Researcher: The target is acyl-coenzyme A thioesterase 13 from Panpulmonata: MAARAGGRLTFDALKKFVADRAKSPGYESIFDQLKVVSGGDGNCSCELVVSPKMLNDFGTLHGGVTASLVDAVSTYALTTTGSGRPGSSVDLNISYLRPVKVNEVITISARTLSCGRTIAFSCVDITKTNTGQLVAQGRHSKFVGEPKTSGSSTSS

The starting minibinder is: LPDWIQDVIDDTLSMFVFPDEYDARVYEYEEDGKTYYEIQIYLKDGTDEVAYTSDYDEDGNQVYD

Here is the predicted structure of the unmutated complex.
């Protein structure tokens, strides 16, 4: 029983998965500069250079962008373990610890803490890449329930 | 192959922005005397590189740890 890894993207496929989402016309196109550094086994680490369009009125990284990074990168991590499904958000929690200025590089490191049959739990640390200082910390809970194949007509 | 496999393939492909770039294949195996299916999603770019894998028991329930 221990040999089954569950659903997962390979690292090369994860890089393409992230890049393709940035090509869509939707919201995630704001992260066209997001670079996947490592990933697999429920983890994903990305780097981002903070650009002017990501700033709040005070010239620091917008808290909404920070929350969106927690949401997105933890979802990418989740596609590499457990059911492998990106799921649907249940709760998203962000603690904001330090501001980030334009042109600073941040690292977004997501870890899947557990992936049960219906709920997955993740944590995300966002740090300044050069110093390691913690910028923000997030928690993300997602519904990842299995499709019910024995009652296939119920999905419509 | 069981009828539910194609439904799982279609659902899995829906996670990708460009699902037409991918195809699927199924690998049957045994573990502890029980039959399982591995569904592999791969790129159709001539490399046939595996992009995503998932495993199911013979009743169509996904298995993982």
């Amino acid at each position: 029983m221990a040999a089954r890894a569950g659903g997962r993207l390979t690292f090369d496929a994860l890089k393409k998965f992230v890049a393709d989402r940035a090509k869509s016309p939707g919201y995630e196109s704001i992260f066209d500069q997001l670079k996947v550094v490592s990933g697999g086994d429920g983890n994903c680490s990305c780097e981002l250079v903070v650009s002017p369009k990501m700033l709040n009125d005070f010239g620091t990284l917008h808290g909404g962008v920070t929350a969106s990074l927690v949401d997105a990168v933890s979802t990418y991590a989740l596609t590499t373990t457990g059911s492998g499904r990106p799921g649907s958000s249940v709760d998203l929690n962000i603690s904001y610890l330090r501001p980030v200025k334009v042109n600073e590089v941040i690292t977004i490191s997501a870890r899947t803490l557990s992936c049960g049959r219906t709920i997955a739990f993740s944590c995300v640390d966002i740090t300044k890449t050069n110093t390691g200082q913690l910028v923000a910390q997030g928690r993300h809970s997602k519904f990842v329930g299995e499709p019910k194949t024995s009652g296939s007509s119920t999905s419509s | 192959l069981p009828d539910w496999i194609q439904d799982v393939i279609d659902d899995t492909l829906s996670m990708f922005v460009f699902p037409d770039e991918y195809d699927a294949r199924v690998y049957e195996y045994e573990e502890d005397g029980k039959t399982y299916y591995e569904i592999q999603i791969y790129l159709k770019d001539g490399t046939d590189e595996v992009a995503y894998t998932s495993d199911y028991d013979e009743d169509g329930n996904q298995v993982y740890d």

Modeller: All structures and effects on binding discussed here are computed predictions, not measurements.

Researcher: Is predicted binding enhanced by p.Tyr64Phe?

Modeller: Yes, enhanced, and this mutant becomes the incumbent. The ring, in the binder's C-terminal loop, loses its hydroxyl but still rests against target Gly82, Ser83 and Arg117. Elsewhere, target Arg4 trades its salt bridge with binder Glu31 for one with Glu38 and gains a contact with binder Tyr29. The hydroxyl seems dispensable, though the local contacts don't explain the gain.

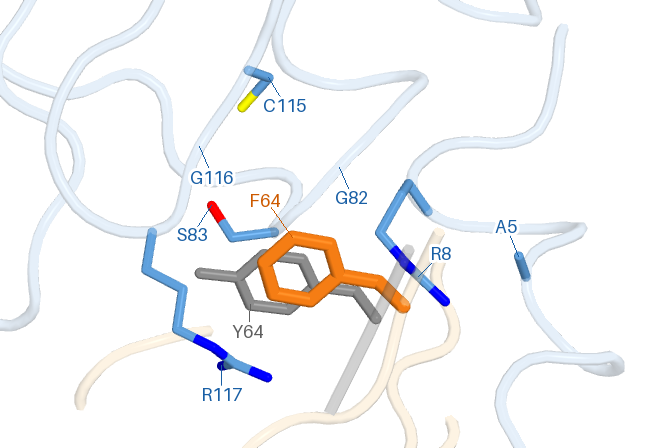
The p.Tyr64Phe site near target Gly82, Ser83 and Arg117, with the old side chain gray, the new one orange and target residues blue. Dashes in these pictures mark polar contacts in a single prediction; some don't hold up in repeat predictions, and the text doesn't count them.

Researcher: Are p.Phe18Tyr, p.Leu43Ile and p.Tyr52Glu together expected to harm or help the complex?

Modeller: They harm it severely, leaving no reliable pose. In the incumbent, binder Phe18 lies against target Asp20 and Lys23, Leu43 against target Lys16, and Tyr52 against target Arg8 and Leu9. Replacing that last ring with a charged group could be costly, but the three mutations can't be separated here.

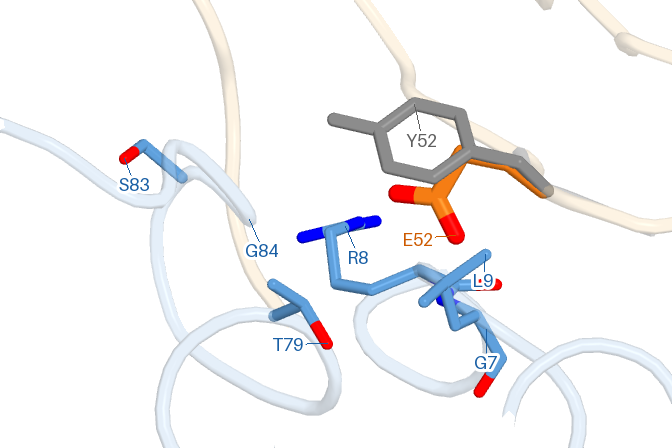
The p.Tyr52Glu mutation, overlaid on the incumbent's pose, near target Arg8, Leu9 and Ser83.

Researcher: Does p.Asp55Tyr make the modelled association less stable?

Modeller: Yes, less stable. Asp55, on the binder's third strand, touches target Arg4, whereas the tyrosine touches Ala5 instead. Binder Glu38 loses its salt bridge to Arg4, and binder Thr53 its backbone hydrogen bond to target Arg8. Those losses may outweigh the new packing.

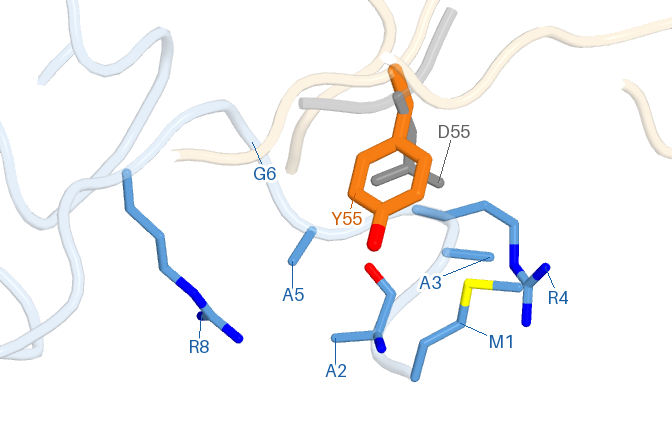
The p.Asp55Tyr site near target Arg4, Ala5 and Gly6.

Researcher: Does a mutant with p.Asp48Gly, p.Asp55Tyr and p.Gln62Leu lose or gain predicted affinity relative to the incumbent?

Modeller: It gains, and all three mutations are carried forward. Tyr55 now lies against both target Arg4 and Ala5, and its backbone hydrogen-bonds to target Gly6. In the binder's C-terminal loop, Leu62 gives up glutamine's hydrogen bonds to target Ser83 and Arg85 but packs against Gly6 and Ser83. Loop position 48 has no lasting target contact with either residue. Since Tyr55 alone was unfavorable, its effect evidently depends on its company.

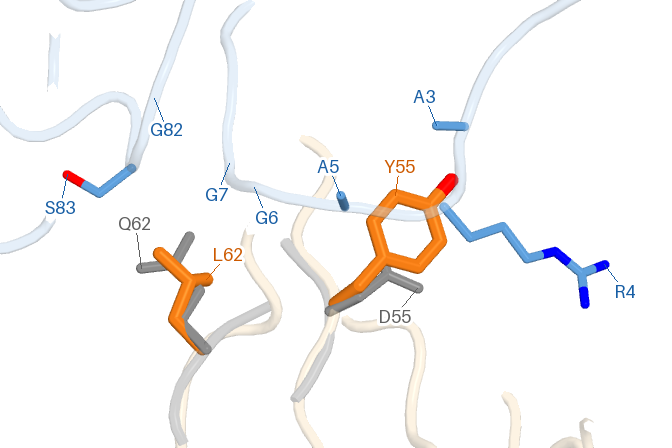
The p.Gln62Leu and p.Asp55Tyr sites near target Arg4, Ala5, Gly6 and Ser83.

Researcher: Hypothetically, would the reversal p.Tyr55Asp make binding worse or better?

Modeller: Much worse, by prediction. Aspartate still touches target Arg4, but the Ala5 contact and the backbone bond to Gly6 disappear. Binder Tyr29 and Val63 also lose their contacts with that stretch. In this background, the ring appears to help hold the target's N-terminal segment in place.

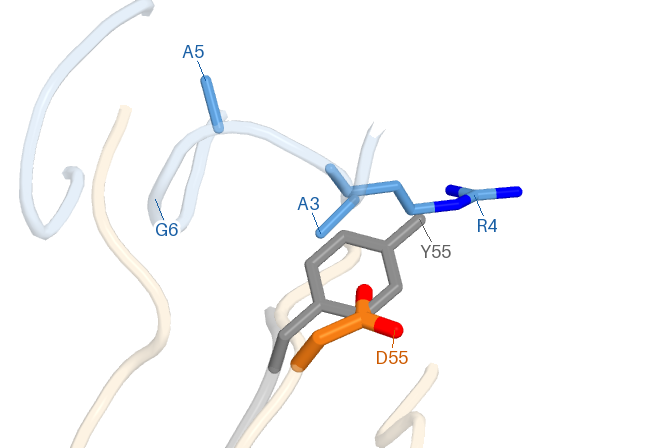
The p.Tyr55Asp site near target Arg4, Ala5 and Gly6.

Researcher: Is computed binding enhanced by combining p.Val17Leu, p.Ala51His and p.Phe64Ile?

Modeller: No, greatly diminished, and no convincing complex emerges. In the incumbent, binder Val17 sits against Asp20 and Arg21 of a target helix, Ala51 pairs its backbone with target Thr10, and Phe64 meets target Gly116 and Arg117. Extra bulk at 17 or 51, or altered shape at 64, might be responsible, but none is singled out.

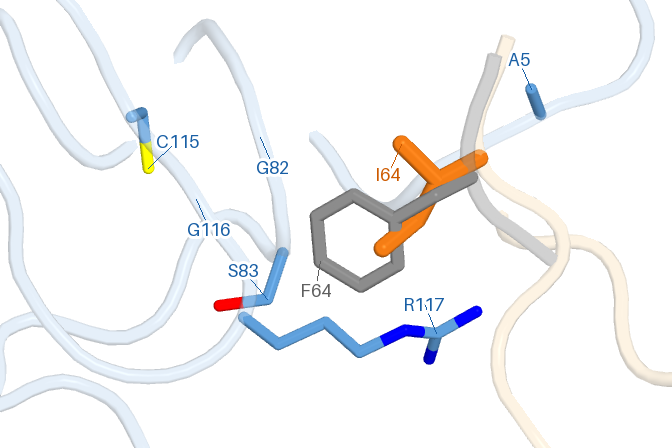
The p.Phe64Ile mutation, overlaid on the incumbent's pose, near target Gly116 and Arg117.

Researcher: Is p.Glu21Leu predicted to be harmful or helpful?

Modeller: Very harmful: the binder no longer has a dependable placement. Glu21, in a binder loop, forms a salt bridge with target Lys16 while sitting near the like-charged target Asp20. Leucine would remove both the attraction and the repulsion, so the result suggests that the salt bridge matters more.

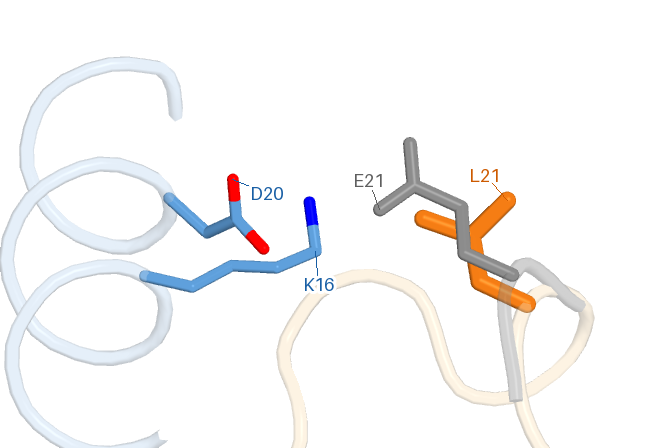
The p.Glu21Leu site near target Lys16 and Asp20.

Researcher: Does p.Phe18Leu destabilize the association in the prediction?

Modeller: No, stability is about the same, and the incumbent stays. The ring in this binder loop rests on target Asp20 and Lys23, while leucine only grazes Asp20. Binder Met15 gains a backbone hydrogen bond to target Arg21. Either that compensates or the ring's packing contributes little.

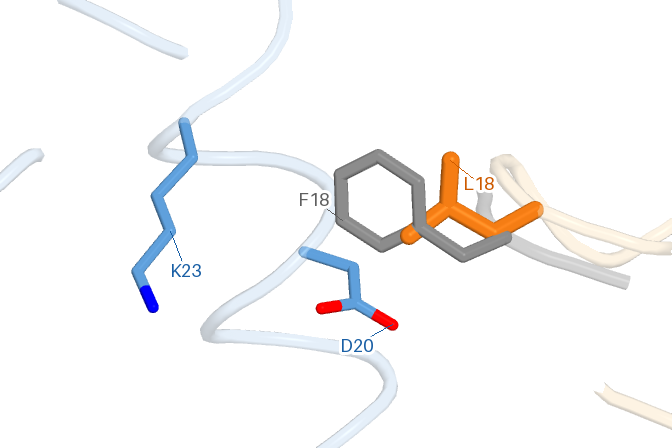
The p.Phe18Leu site near target Asp20 and Lys23.

Researcher: Does p.Tyr22Leu lose or gain expected affinity?

Modeller: It loses a great deal, with no trustworthy pose remaining. Tyr22, on the binder's first strand, only brushes target Lys16 and Asp20, so its contacts don't explain a loss this large. It may support the binder's fold or the neighboring loop that carries Glu21.

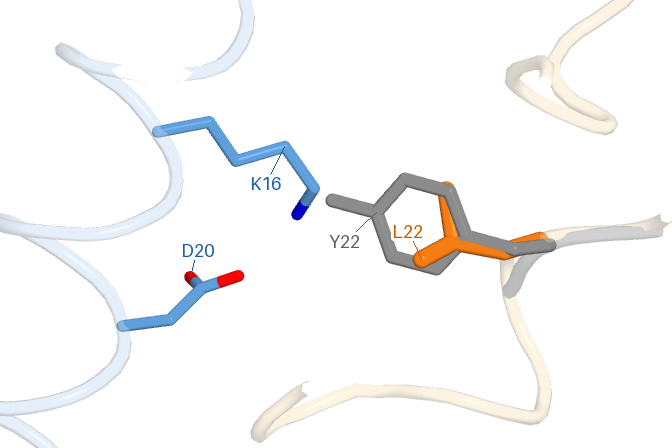
The p.Tyr22Leu mutation, overlaid on the incumbent's pose, near target Lys16 and Asp20.

Researcher: Would p.Thr53Ile make modelled binding worse or better?

Modeller: Better, and this mutant is the new incumbent. Both residues pair the backbone of the binder's third strand with target Arg8, so no new contact accounts for the gain. Isoleucine keeps the branching that suits a β-strand and is more hydrophobic, which may steady this part of the binder.

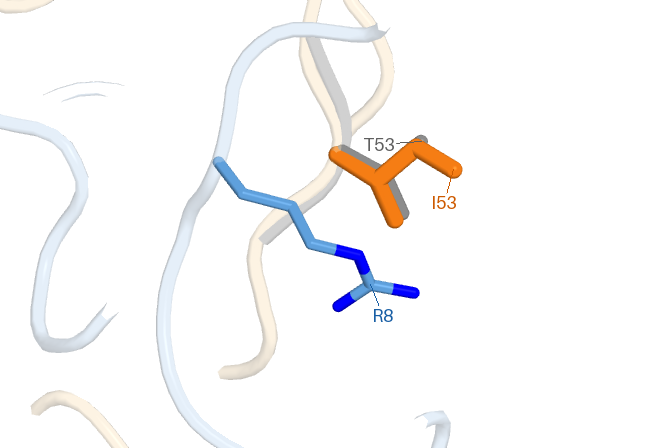
The p.Thr53Ile site beside target Arg8.

Researcher: Does the reversal p.Leu62Gln enhance predicted binding?

Modeller: No, it sharply diminishes it. Glutamine regains a hydrogen bond to the backbone of target Ser83 but loses leucine's packing against target Gly6. Binder Tyr55 also loses its backbone bond to Gly6, and binder Val63 its contact with target Ala5. Leu62 and Tyr55 thus seem to secure this segment together, which would fit Tyr55 faring poorly when introduced alone.

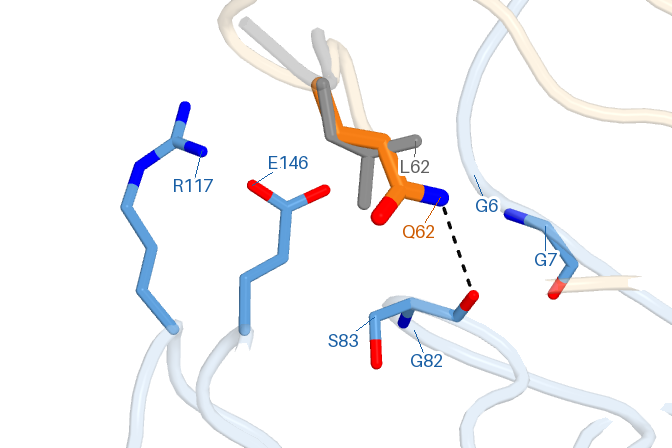
The p.Leu62Gln site near target Gly6, Ser83 and Arg117.

Researcher: Should we expect p.Phe64Leu to harm or help the complex?

Modeller: Neither; it is roughly neutral, so Phe64 stays. Leucine lies against target Arg117 just as phenylalanine does. A nonpolar side chain apparently suffices at this end of the binder, without needing to be aromatic.

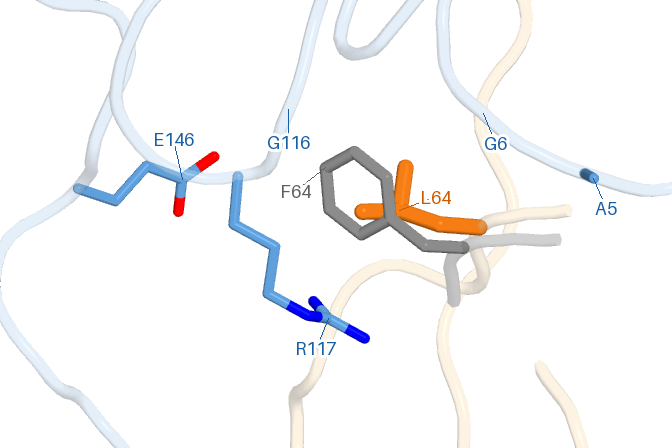
The p.Phe64Leu site near target Gly116 and Arg117.

Researcher: Does p.Ala51Tyr make the computed association less stable?

Modeller: Yes, much less stable. This third-strand residue keeps its backbone pairing with target Thr10, and the ring adds contacts with Ala13 and Lys16 on the target helix. More contact need not mean a better fit: the bulk may crowd the place where strand meets helix. That would also be consistent with the earlier mutant containing His51.

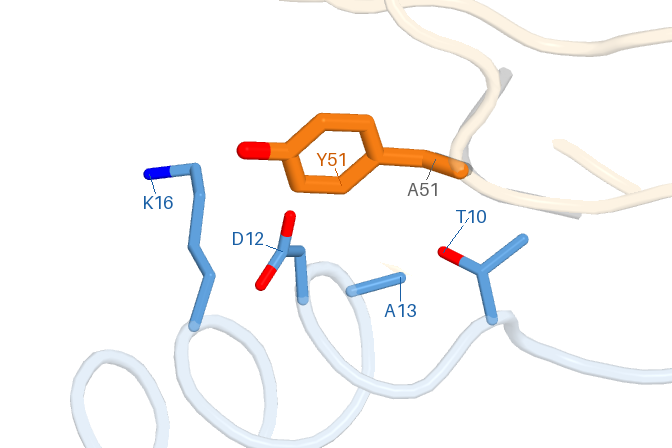
The p.Ala51Tyr site near target Thr10, Ala13 and Lys16.

Researcher: Is p.Tyr52Trp predicted to lose or gain affinity?

Modeller: Neither, and the incumbent is retained. Tyr52, on the binder's third strand, packs against target Gly7, Arg8, Leu9 and Gly84, and hydrogen-bonds to Arg85 and the Ser83 backbone. Tryptophan keeps the packing without those bonds, suggesting that a broad ring is what counts.

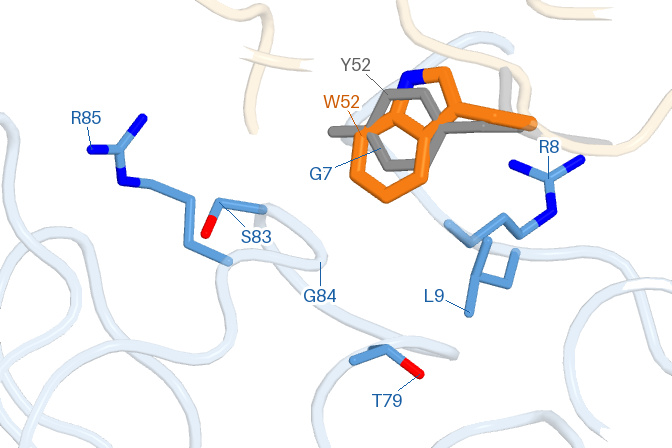
The p.Tyr52Trp site near target Gly7, Arg8, Leu9 and Gly84.

Researcher: Hypothetically, would p.Tyr52Ile make the binder worse or better?

Modeller: Far worse in the prediction, which yields no credible bound arrangement. Isoleucine is hydrophobic but shorter and branched. It probably cannot span the space between the target's Gly7–Leu9 strand and Gly84 loop as a flat ring does.

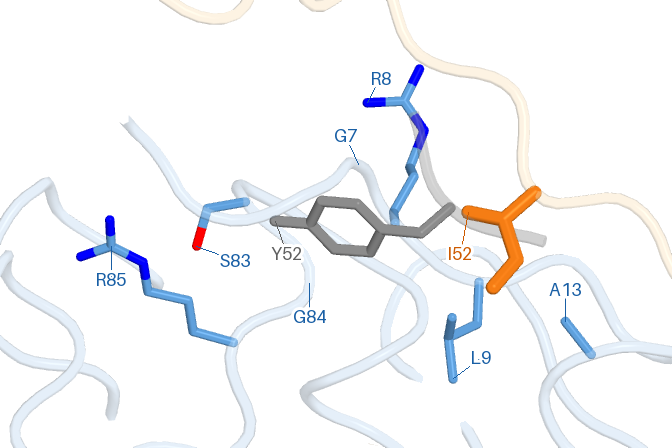
The p.Tyr52Ile mutation near target Gly7, Leu9 and Gly84.

Researcher: Is modelled binding enhanced by p.Tyr52Phe?

Modeller: No, essentially unaltered, so Tyr52 stays. Phenylalanine preserves the packing against target Gly7, Arg8, Leu9 and Gly84 while dropping the hydrogen bonds to Ser83 and Arg85. With three aromatics tolerated and isoleucine not, the ring appears to matter more than the hydroxyl.

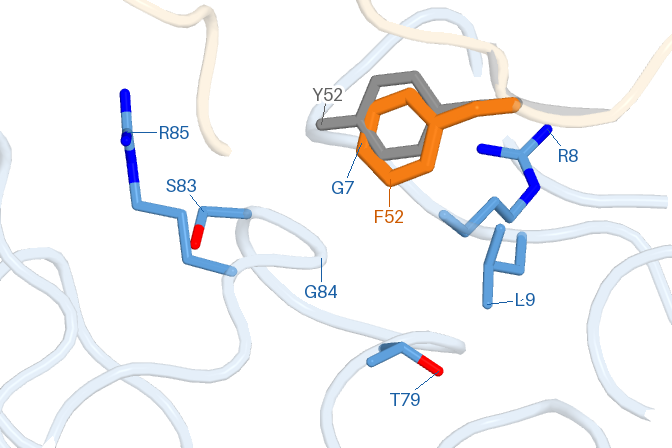
The p.Tyr52Phe site near target Leu9, Ser83, Gly84 and Arg85.

Researcher: Which design is best overall?

Modeller: The one carrying p.Asp48Gly, p.Thr53Ile, p.Asp55Tyr, p.Gln62Leu and p.Tyr64Phe. It is predicted to bind far better than the starting design, with a confidently modelled interface. The contribution of Gly48 was never isolated.

Its sequence is: LPDWIQDVIDDTLSMFVFPDEYDARVYEYEEDGKTYYEIQIYLKDGTGEVAYISYYDEDGNLVFD

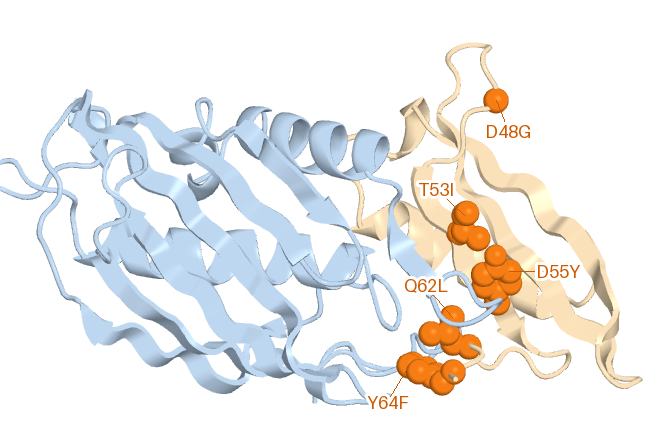
The final complex, with the target pale blue, the binder pale orange and side chains that differ from the start as orange spheres.

Researcher: What does this target want from a binder?

Modeller: The predictions favor a strand whose backbone pairs with target Gly6, Arg8 and Thr10 through binder positions 55, 53 and 51. Along it, they prefer small alanine at 51, an aromatic ring at 52, and isoleucine over threonine at 53. Tyr55 and Leu62 are favored as a pair around target Arg4 to Gly6, and position 64 accepts phenylalanine or leucine against target Arg117.

At the target helix, they favor binder Glu21 opposite Lys16, with Tyr22 kept beside it, while position 18 tolerates leucine. Binder Met15, Phe16, Val17 and Leu43 also pack against the target, though none was varied alone.

The predictions argue against bulk at 51, losing the ring at 22 or 52, removing the charge at 21, and restoring the original polar residue to either half of the Tyr55–Leu62 pair.